# Side-chain edits in a minibinder against a Caudoviricetes coil containing protein

The target is a coil containing protein from an unclassified member of the Caudoviricetes, and the sequence used may be a single domain of it. The site is a patch of β-strands and neighboring loops that mixes aromatic, aliphatic, polar and acidic side chains.

Target sequence: MKTSHKELLKQLSKDSHDYFEVTEGKHPELVEELNNLIQGEYVQLTINKRCYLVQQDTYDFVGYQTVTFTNLSTTKNLNLSDL

Starting binder, a helical design of 94 residues: SLQEILMLLISLKYRTMVARNHFLEALAAKGMSPNDPDNKAILDQFDALIAETQAVIDEAEAGDESKAAEIKAKLDNIEASLENIKKLAKAQFQ

Computed backbone of the complex, before any changes:
């Protein structure tokens, strides 16, 4: 994953601890990278020491694909620094 | 597993809440009223689905693995309902 994309995810996680989204309209390359990472229904990713459930979704009002990040209480995840 | 289902339910609750907020923002951007009967009905459906998702979360937290399949079926139904409500919401702007 590009360093600029890792920094963006860290900033988004800092801005909203519990939930945030990345949209195809704003960050198409990052959504593509995340889609390649998600090889099933979801992956778990650690960002800023928080575990996130990372899923694909559709934002139907503009037709954009989104990737959603939901904060969880688990310790088993991919670490963003290892990507 | 019931823990995995619980994680997906929590995500589904947030996704439903956020979809409701996006609908409200879209209405405001178009100068449309959330009190219009069609728009109110859509907001009520979002609210009902959020409440249903929370009830299933509570059931999953209290439950045992013997109920995992039943709770998974409720999760799948909630996901389908969210997609249907999103379609209704999108139709208000066409």
């Amino acid at each position: 994953m590009k360093t600029s994309h890792k920094e963006l995810l860290k900033q988004l996680s800092k801005d909203s601890h519990d939930y945030f989204e990345v949209t195809e309209g704003k960050h198409p390359e990052l959504v593509e990278e995340l889609n390649n990472l998600i090889q099933g229904e979801y992956v778990q990713l650690t960002i800023n020491k928080r575990c996130y459930l990372v899923q694909q979704d559709t934002y139907d009002f503009v037709g954009y694909q989104t990737v959603t990040f939901t904060n969880l209480s688990t310790t088993k995840n991919l670490n963003l620094s290892d990507l | 597993s019931l823990q995995e289902i619980l994680m997906l339910l929590i995500s589904l609750k947030y996704r439903t809440m956020v979809a409701r907020n996006h609908f409200l923002e879209a209405l405001a951007a178009k100068g449309m009223s959330p009190n219009d009967p069609d728009n109110k009905a859509i907001l009520d459906q979002f609210d009902a689905l959020i409440a249903e998702t929370q009830a299933v979360i509570d059931e999953a937290e209290a439950g045992d693995e013997s109920k995992a399949a039943e709770i998974k079926a409720k999760l799948d139904n909630i996901e389908a309902s969210l997609e249907n409500i999103k379609k209704l919401a999108k139709a208000q702007f066409q």

Binder helix 1 runs across the site from target Y42, past T70 and Y19, to Y59 and F61, while helix 3 lies near target D57 to F61. All structures and binding effects here are computed, and none has been checked by experiment. Each variant edits the best binder so far, called the parent, and is compared with it.

## F to S at position 23

Changing F to S at position 23 is predicted to be deleterious. In helix 1 of the parent, F23 rests against target F61, which the small, polar serine hardly reaches. Loss of this aromatic packing probably accounts for the drop, and the edit is discarded.

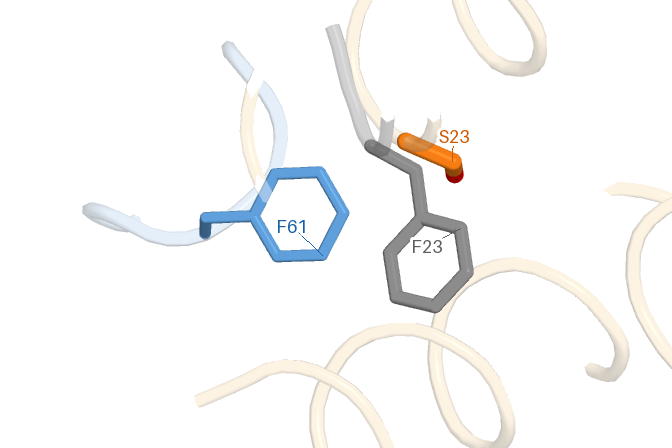
F to S at position 23 beside target F61, with the old side chain gray, the new one orange and target residues blue. The close-ups each come from a single predicted structure, whose polar contacts are dashed; the text follows the consensus of the predictions, so the two can differ.

## S to A at position 11

With S to A at position 11, computed binding goes up. The helix 1 serine hydrogen-bonds to target Q55 and T70, whereas alanine keeps only the packing against T70. Binder M7 also loses contact with target Y42. The hydrogen bonds may not repay the cost of stripping water from the hydroxyl, so that a small nonpolar group fits better. This variant becomes the parent.

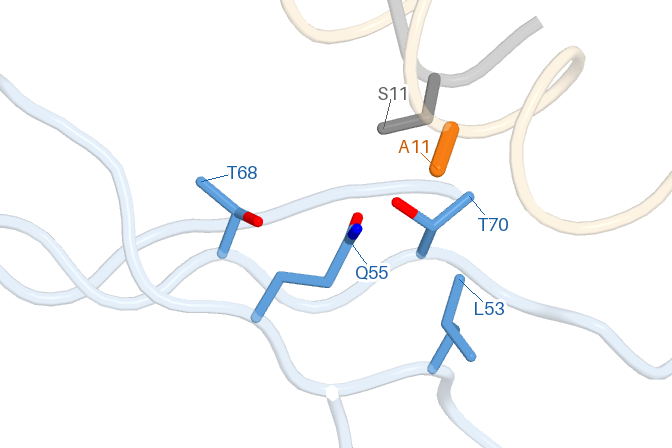
S to A at position 11 among target L53, Q55, T68 and T70.

## G to A at position 63

G to A at position 63 is predicted to be neutral. This position lies in a binder loop, and neither residue makes a lasting contact with the target. The parent is retained.

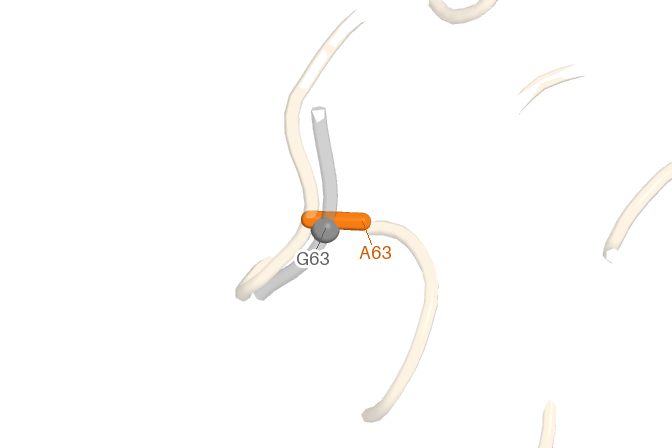
G to A at position 63, with no target residue close enough to draw.

## A to G at position 91

After A to G at position 91, predicted affinity is essentially unchanged. Neither residue at this helix 3 position engages the target, and although neighboring binder K90 gains packing against target D60, the edit is not kept.

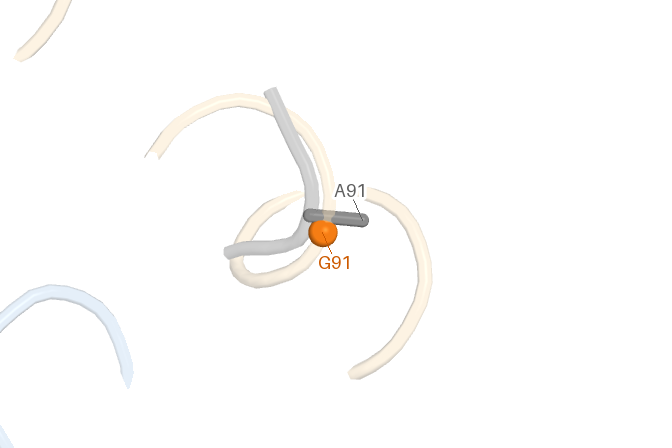
A to G at position 91, with no target residue in range.

## R to P at position 15

For R to P at position 15, predicted affinity decreases sharply. R15 in helix 1 lies against target Y19 and T68 and forms a salt bridge with D57. With proline, the binder cannot be placed reliably on the target. Proline removes the charge and the long side chain and also tends to break helices, so any of these could be responsible. The parent stands.

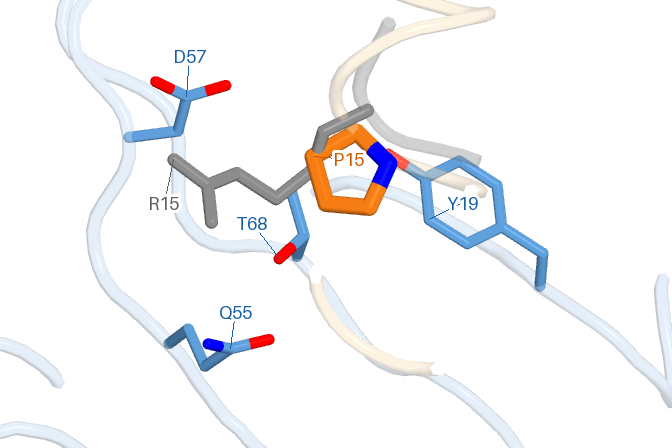
R to P at position 15 near target Y19, Q55, D57 and T68.

## R to L at position 15 and K to E at position 86

Together, R to L at position 15 and K to E at position 86 are predicted to be strongly deleterious. In the parent, both residues form salt bridges with target D57, and K86 in helix 3 also hydrogen-bonds to target T58, including its backbone. The variant has no dependable modeled complex and is dropped. Losing both positive partners of D57 is a plausible cause, but this comparison cannot separate the edits.

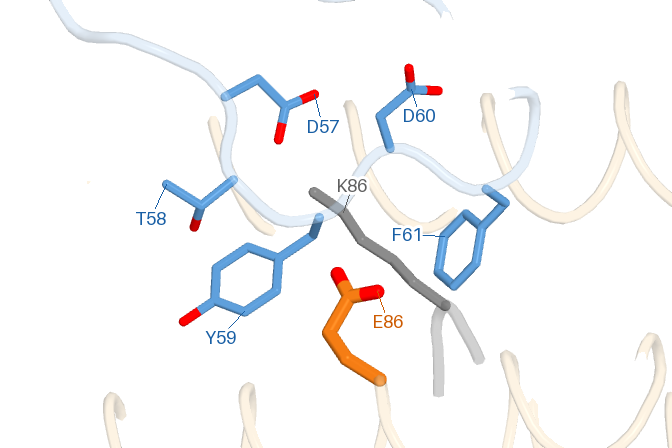
K to E at position 86, one edit of the pair, beside target D57 through F61.

## E to D at position 83

E to D at position 83 leaves computed binding about the same. The helix 3 glutamate sits near the like charge of target D57, while the shorter aspartate makes no persistent contact. That repulsion appears to cost little, and E83 stays.

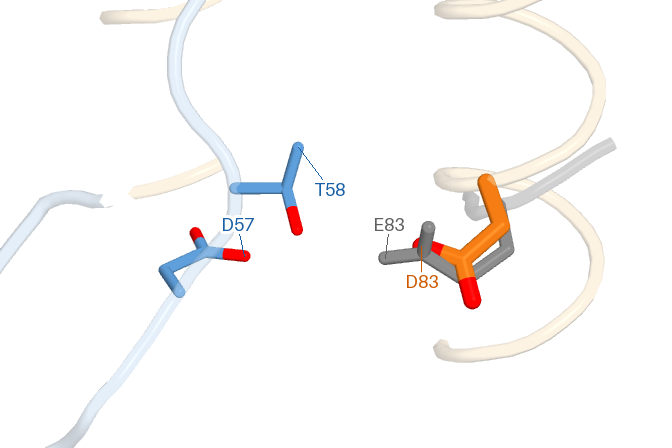
E to D at position 83 near target D57 and T58.

## A to V at position 11

When A to V at position 11 is introduced, computed binding goes down steeply. Alanine fits against target T70, but valine yields no credible bound arrangement. Its branched side chain probably needs more room than exists between helix 1 and the target strands. Alanine is retained.

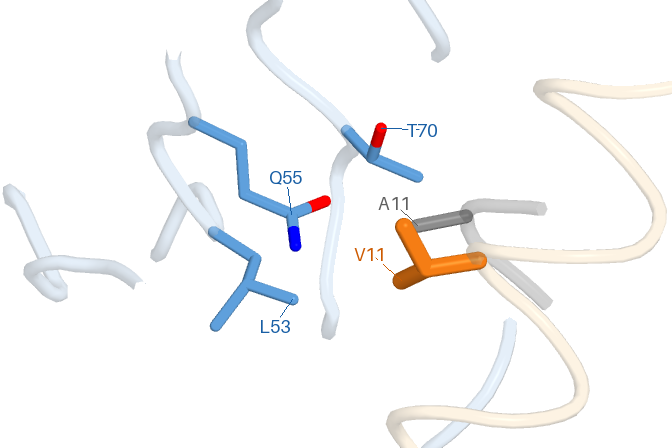
A to V at position 11 facing target L53, Q55 and T70.

## H to Y at position 22

H to Y at position 22 decreases predicted affinity. In the current parent, H22 in helix 1 hydrogen-bonds to target E21 and contacts F61. Tyrosine keeps both interactions and adds packing against target E21 and Y59. Binder A19, K86 and K90 also gain contacts, but R15 loses its packing on target Y19. The larger ring may shift the helix unfavorably, and the edit is set aside.

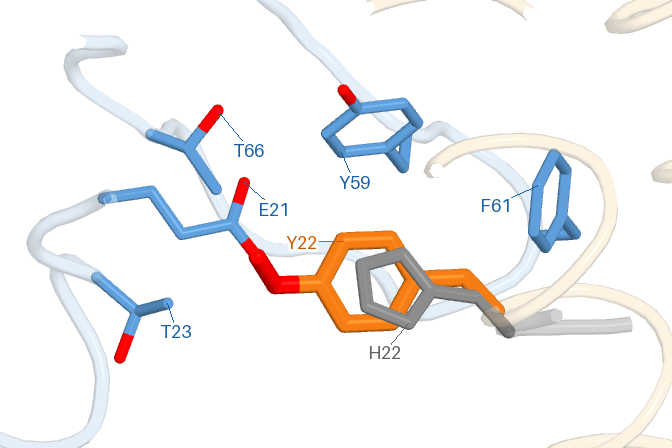
H to Y at position 22 among target residues including E21, Y59 and F61.

## K to E at position 86

On its own, K to E at position 86 is predicted to be highly deleterious. Lysine pairs with target D57 and hydrogen-bonds to T58, while glutamate gives no trustworthy complex, probably because it brings negative charge to an acidic patch. This edit is enough to explain the earlier double variant, leaving the effect of leucine at position 15 unknown. K86 is kept.

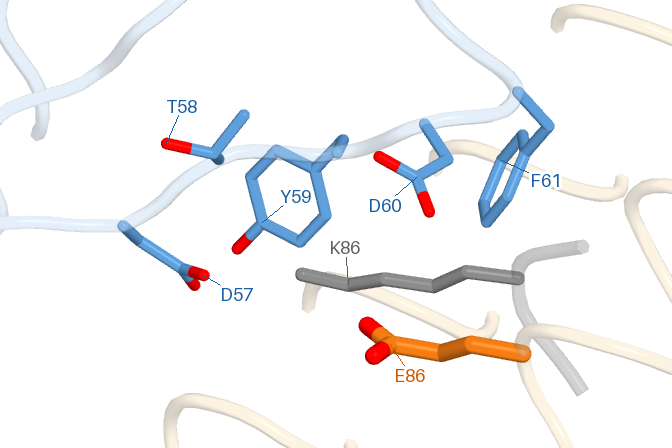
K to E at position 86 next to target D57, T58, Y59, D60 and F61.

## H to F at position 22

With H to F at position 22, predicted affinity decreases greatly. Phenylalanine contacts target Y59 and F61 but cannot hydrogen-bond to E21. As with tyrosine, binder R15 loses its packing on target Y19, while other residues, here binder I10, K86 and K90, gain contacts. Both larger rings seem to disturb the fit, and the missing polar group may explain why phenylalanine fares worse. Histidine remains.

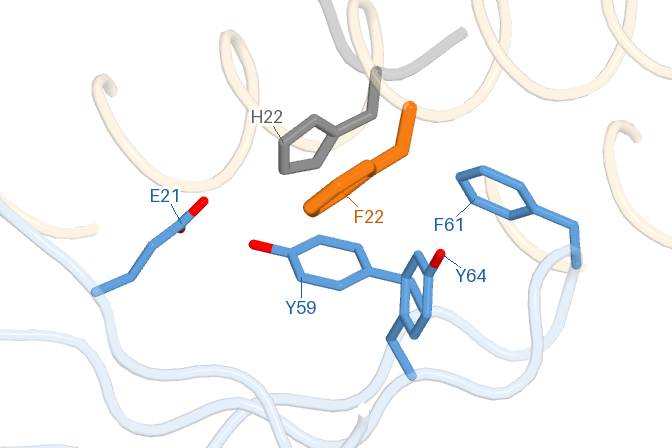
H to F at position 22 near target E21, Y59, F61 and Y64.

## A to S at position 11 and K to E at position 87

Combining A to S at position 11 with K to E at position 87 makes computed binding go down. Serine restores the hydrogen bonds to target Q55 and T70, and binder I10 gains contact with target T75. Position 87 in helix 3 stays clear of the target with either residue. The result agrees with the earlier preference for alanine at position 11, though the charge reversal may contribute. Neither edit is kept.

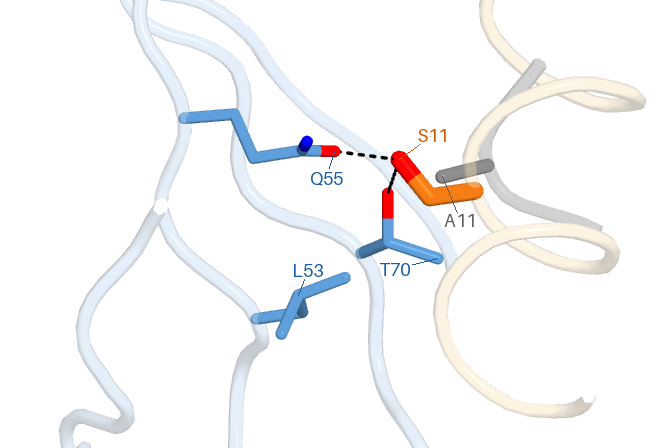
A to S at position 11, one edit of the pair, beside target L53, Q55 and T70.

## V to A at position 18 and G to A at position 63

The pairing of V to A at position 18 with G to A at position 63 is predicted to be strongly beneficial. Position 18 in helix 1 lies against target Y19 before and after, and loop position 63 remains off the interface. Because the loop edit alone is predicted to be neutral on the same parent, the gain probably comes from position 18. The contacts do not show why, but alanine favors helices and may let this one settle closer to Y19. Both edits enter the new parent.

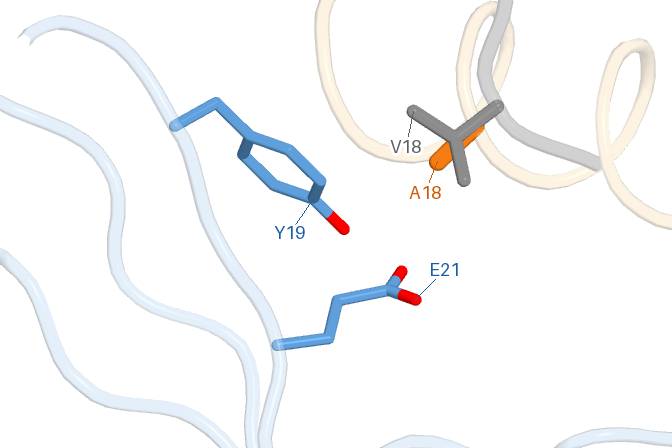
V to A at position 18, one edit of the pair, near target Y19 and E21.

## I to V at position 5 and A to G at position 91

I to V at position 5 together with A to G at position 91 is predicted to be neutral. The positions lie in helices 1 and 3, respectively, and neither holds a contact with the target before or after. The parent is unchanged.

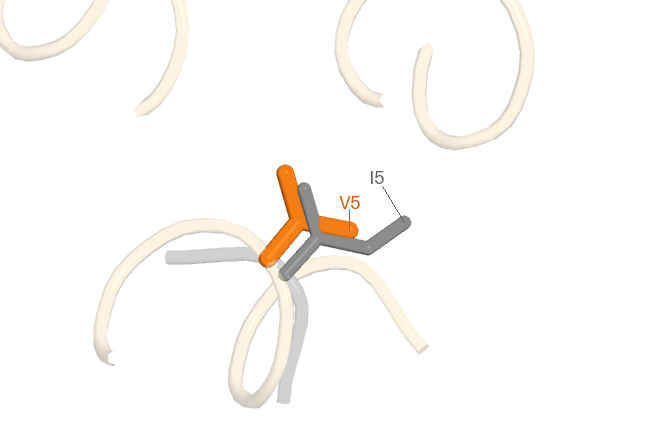
I to V at position 5, with no target residue near enough to show.

## A to G at position 91 in the current parent

Applied alone, A to G at position 91 again has no appreciable effect on computed binding. The position still makes no stable contact with the target, and alanine stays.

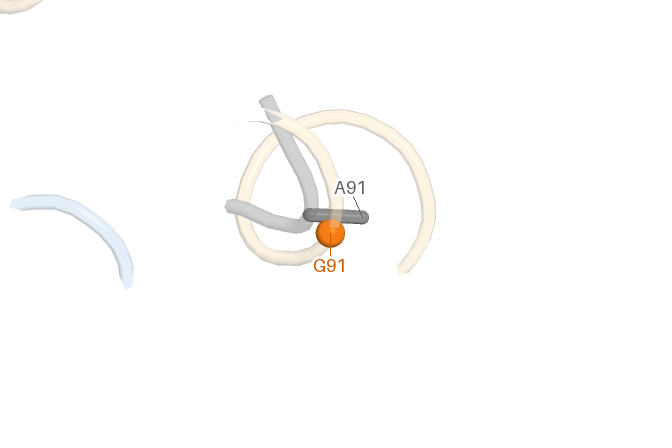
A to G at position 91, without any target residue in drawing range.

## A to G at position 26

For A to G at position 26, predicted affinity holds roughly level. Neither residue at this helix 1 position touches the target consistently. Binder L6 gains a contact with target N77, to no evident advantage, and the edit is not adopted.

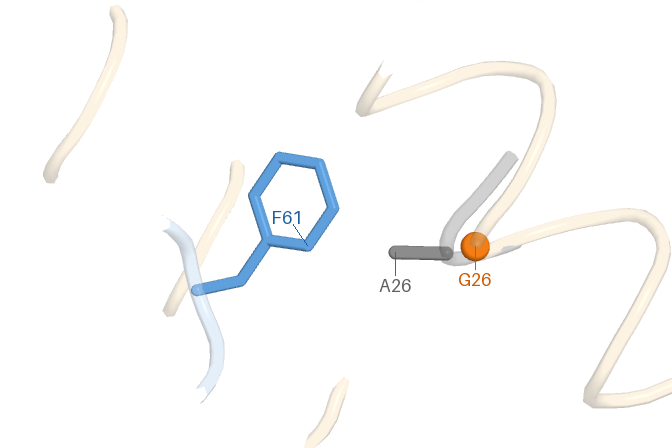
A to G at position 26, shown with target F61.

## K to F at position 86

K to F at position 86 is predicted to be deleterious. Phenylalanine trades the salt bridge to target D57 and the hydrogen bond to the T58 backbone for packing against Y59 and F61. Binder H22 gains packing on target E21, and binder E83 is no longer close to target D57. These changes apparently cannot replace lysine's polar interactions, although the predicted loss is milder than with glutamate. The parent is retained.

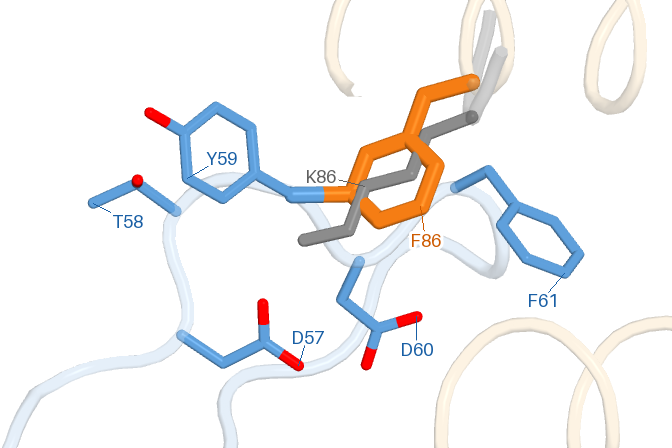
K to F at position 86 alongside target D57 through F61.

## The resulting design and what the target favors

The best design carries S to A at position 11, V to A at position 18 and G to A at position 63. Its predicted affinity is much higher than that of the starting binder, and its interface is modeled with confidence.

Final sequence: SLQEILMLLIALKYRTMAARNHFLEALAAKGMSPNDPDNKAILDQFDALIAETQAVIDEAEAADESKAAEIKAKLDNIEASLENIKKLAKAQFQ

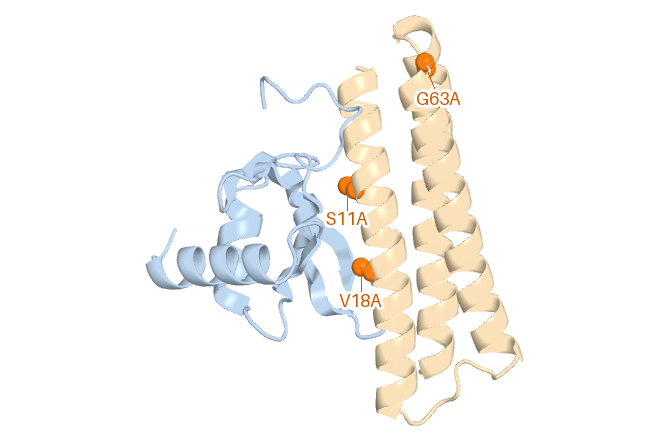
The final complex, with the target pale blue, the binder pale orange and side chains that differ from the start as orange spheres.

Helix 1 carries most of the modeled interface. Binder E4 and L8 meet target Y42, L6 and M7 meet L78, and Y14 lies across target D18, Y19 and T70, although no variant tests these positions. Where this helix crosses the target strands, the predictions favor small nonpolar side chains: alanine at position 11 against target T70 and, most likely, alanine at position 18 against target Y19.

Around target D57 they favor positive charge, supplied by binder K86 and R15, with firmer evidence for the lysine. They also favor histidine at position 22, a compact ring able to hydrogen-bond to target E21, and phenylalanine at position 23 against target F61, which binder A89, K90 and F93 also contact.

The predictions argue against valine or serine at position 11, proline at 15, larger rings at 22, serine at 23, and a neutral aromatic or, especially, an acidic residue at 86. Conservative edits away from the interface change computed binding little, and added contacts do not in themselves improve it.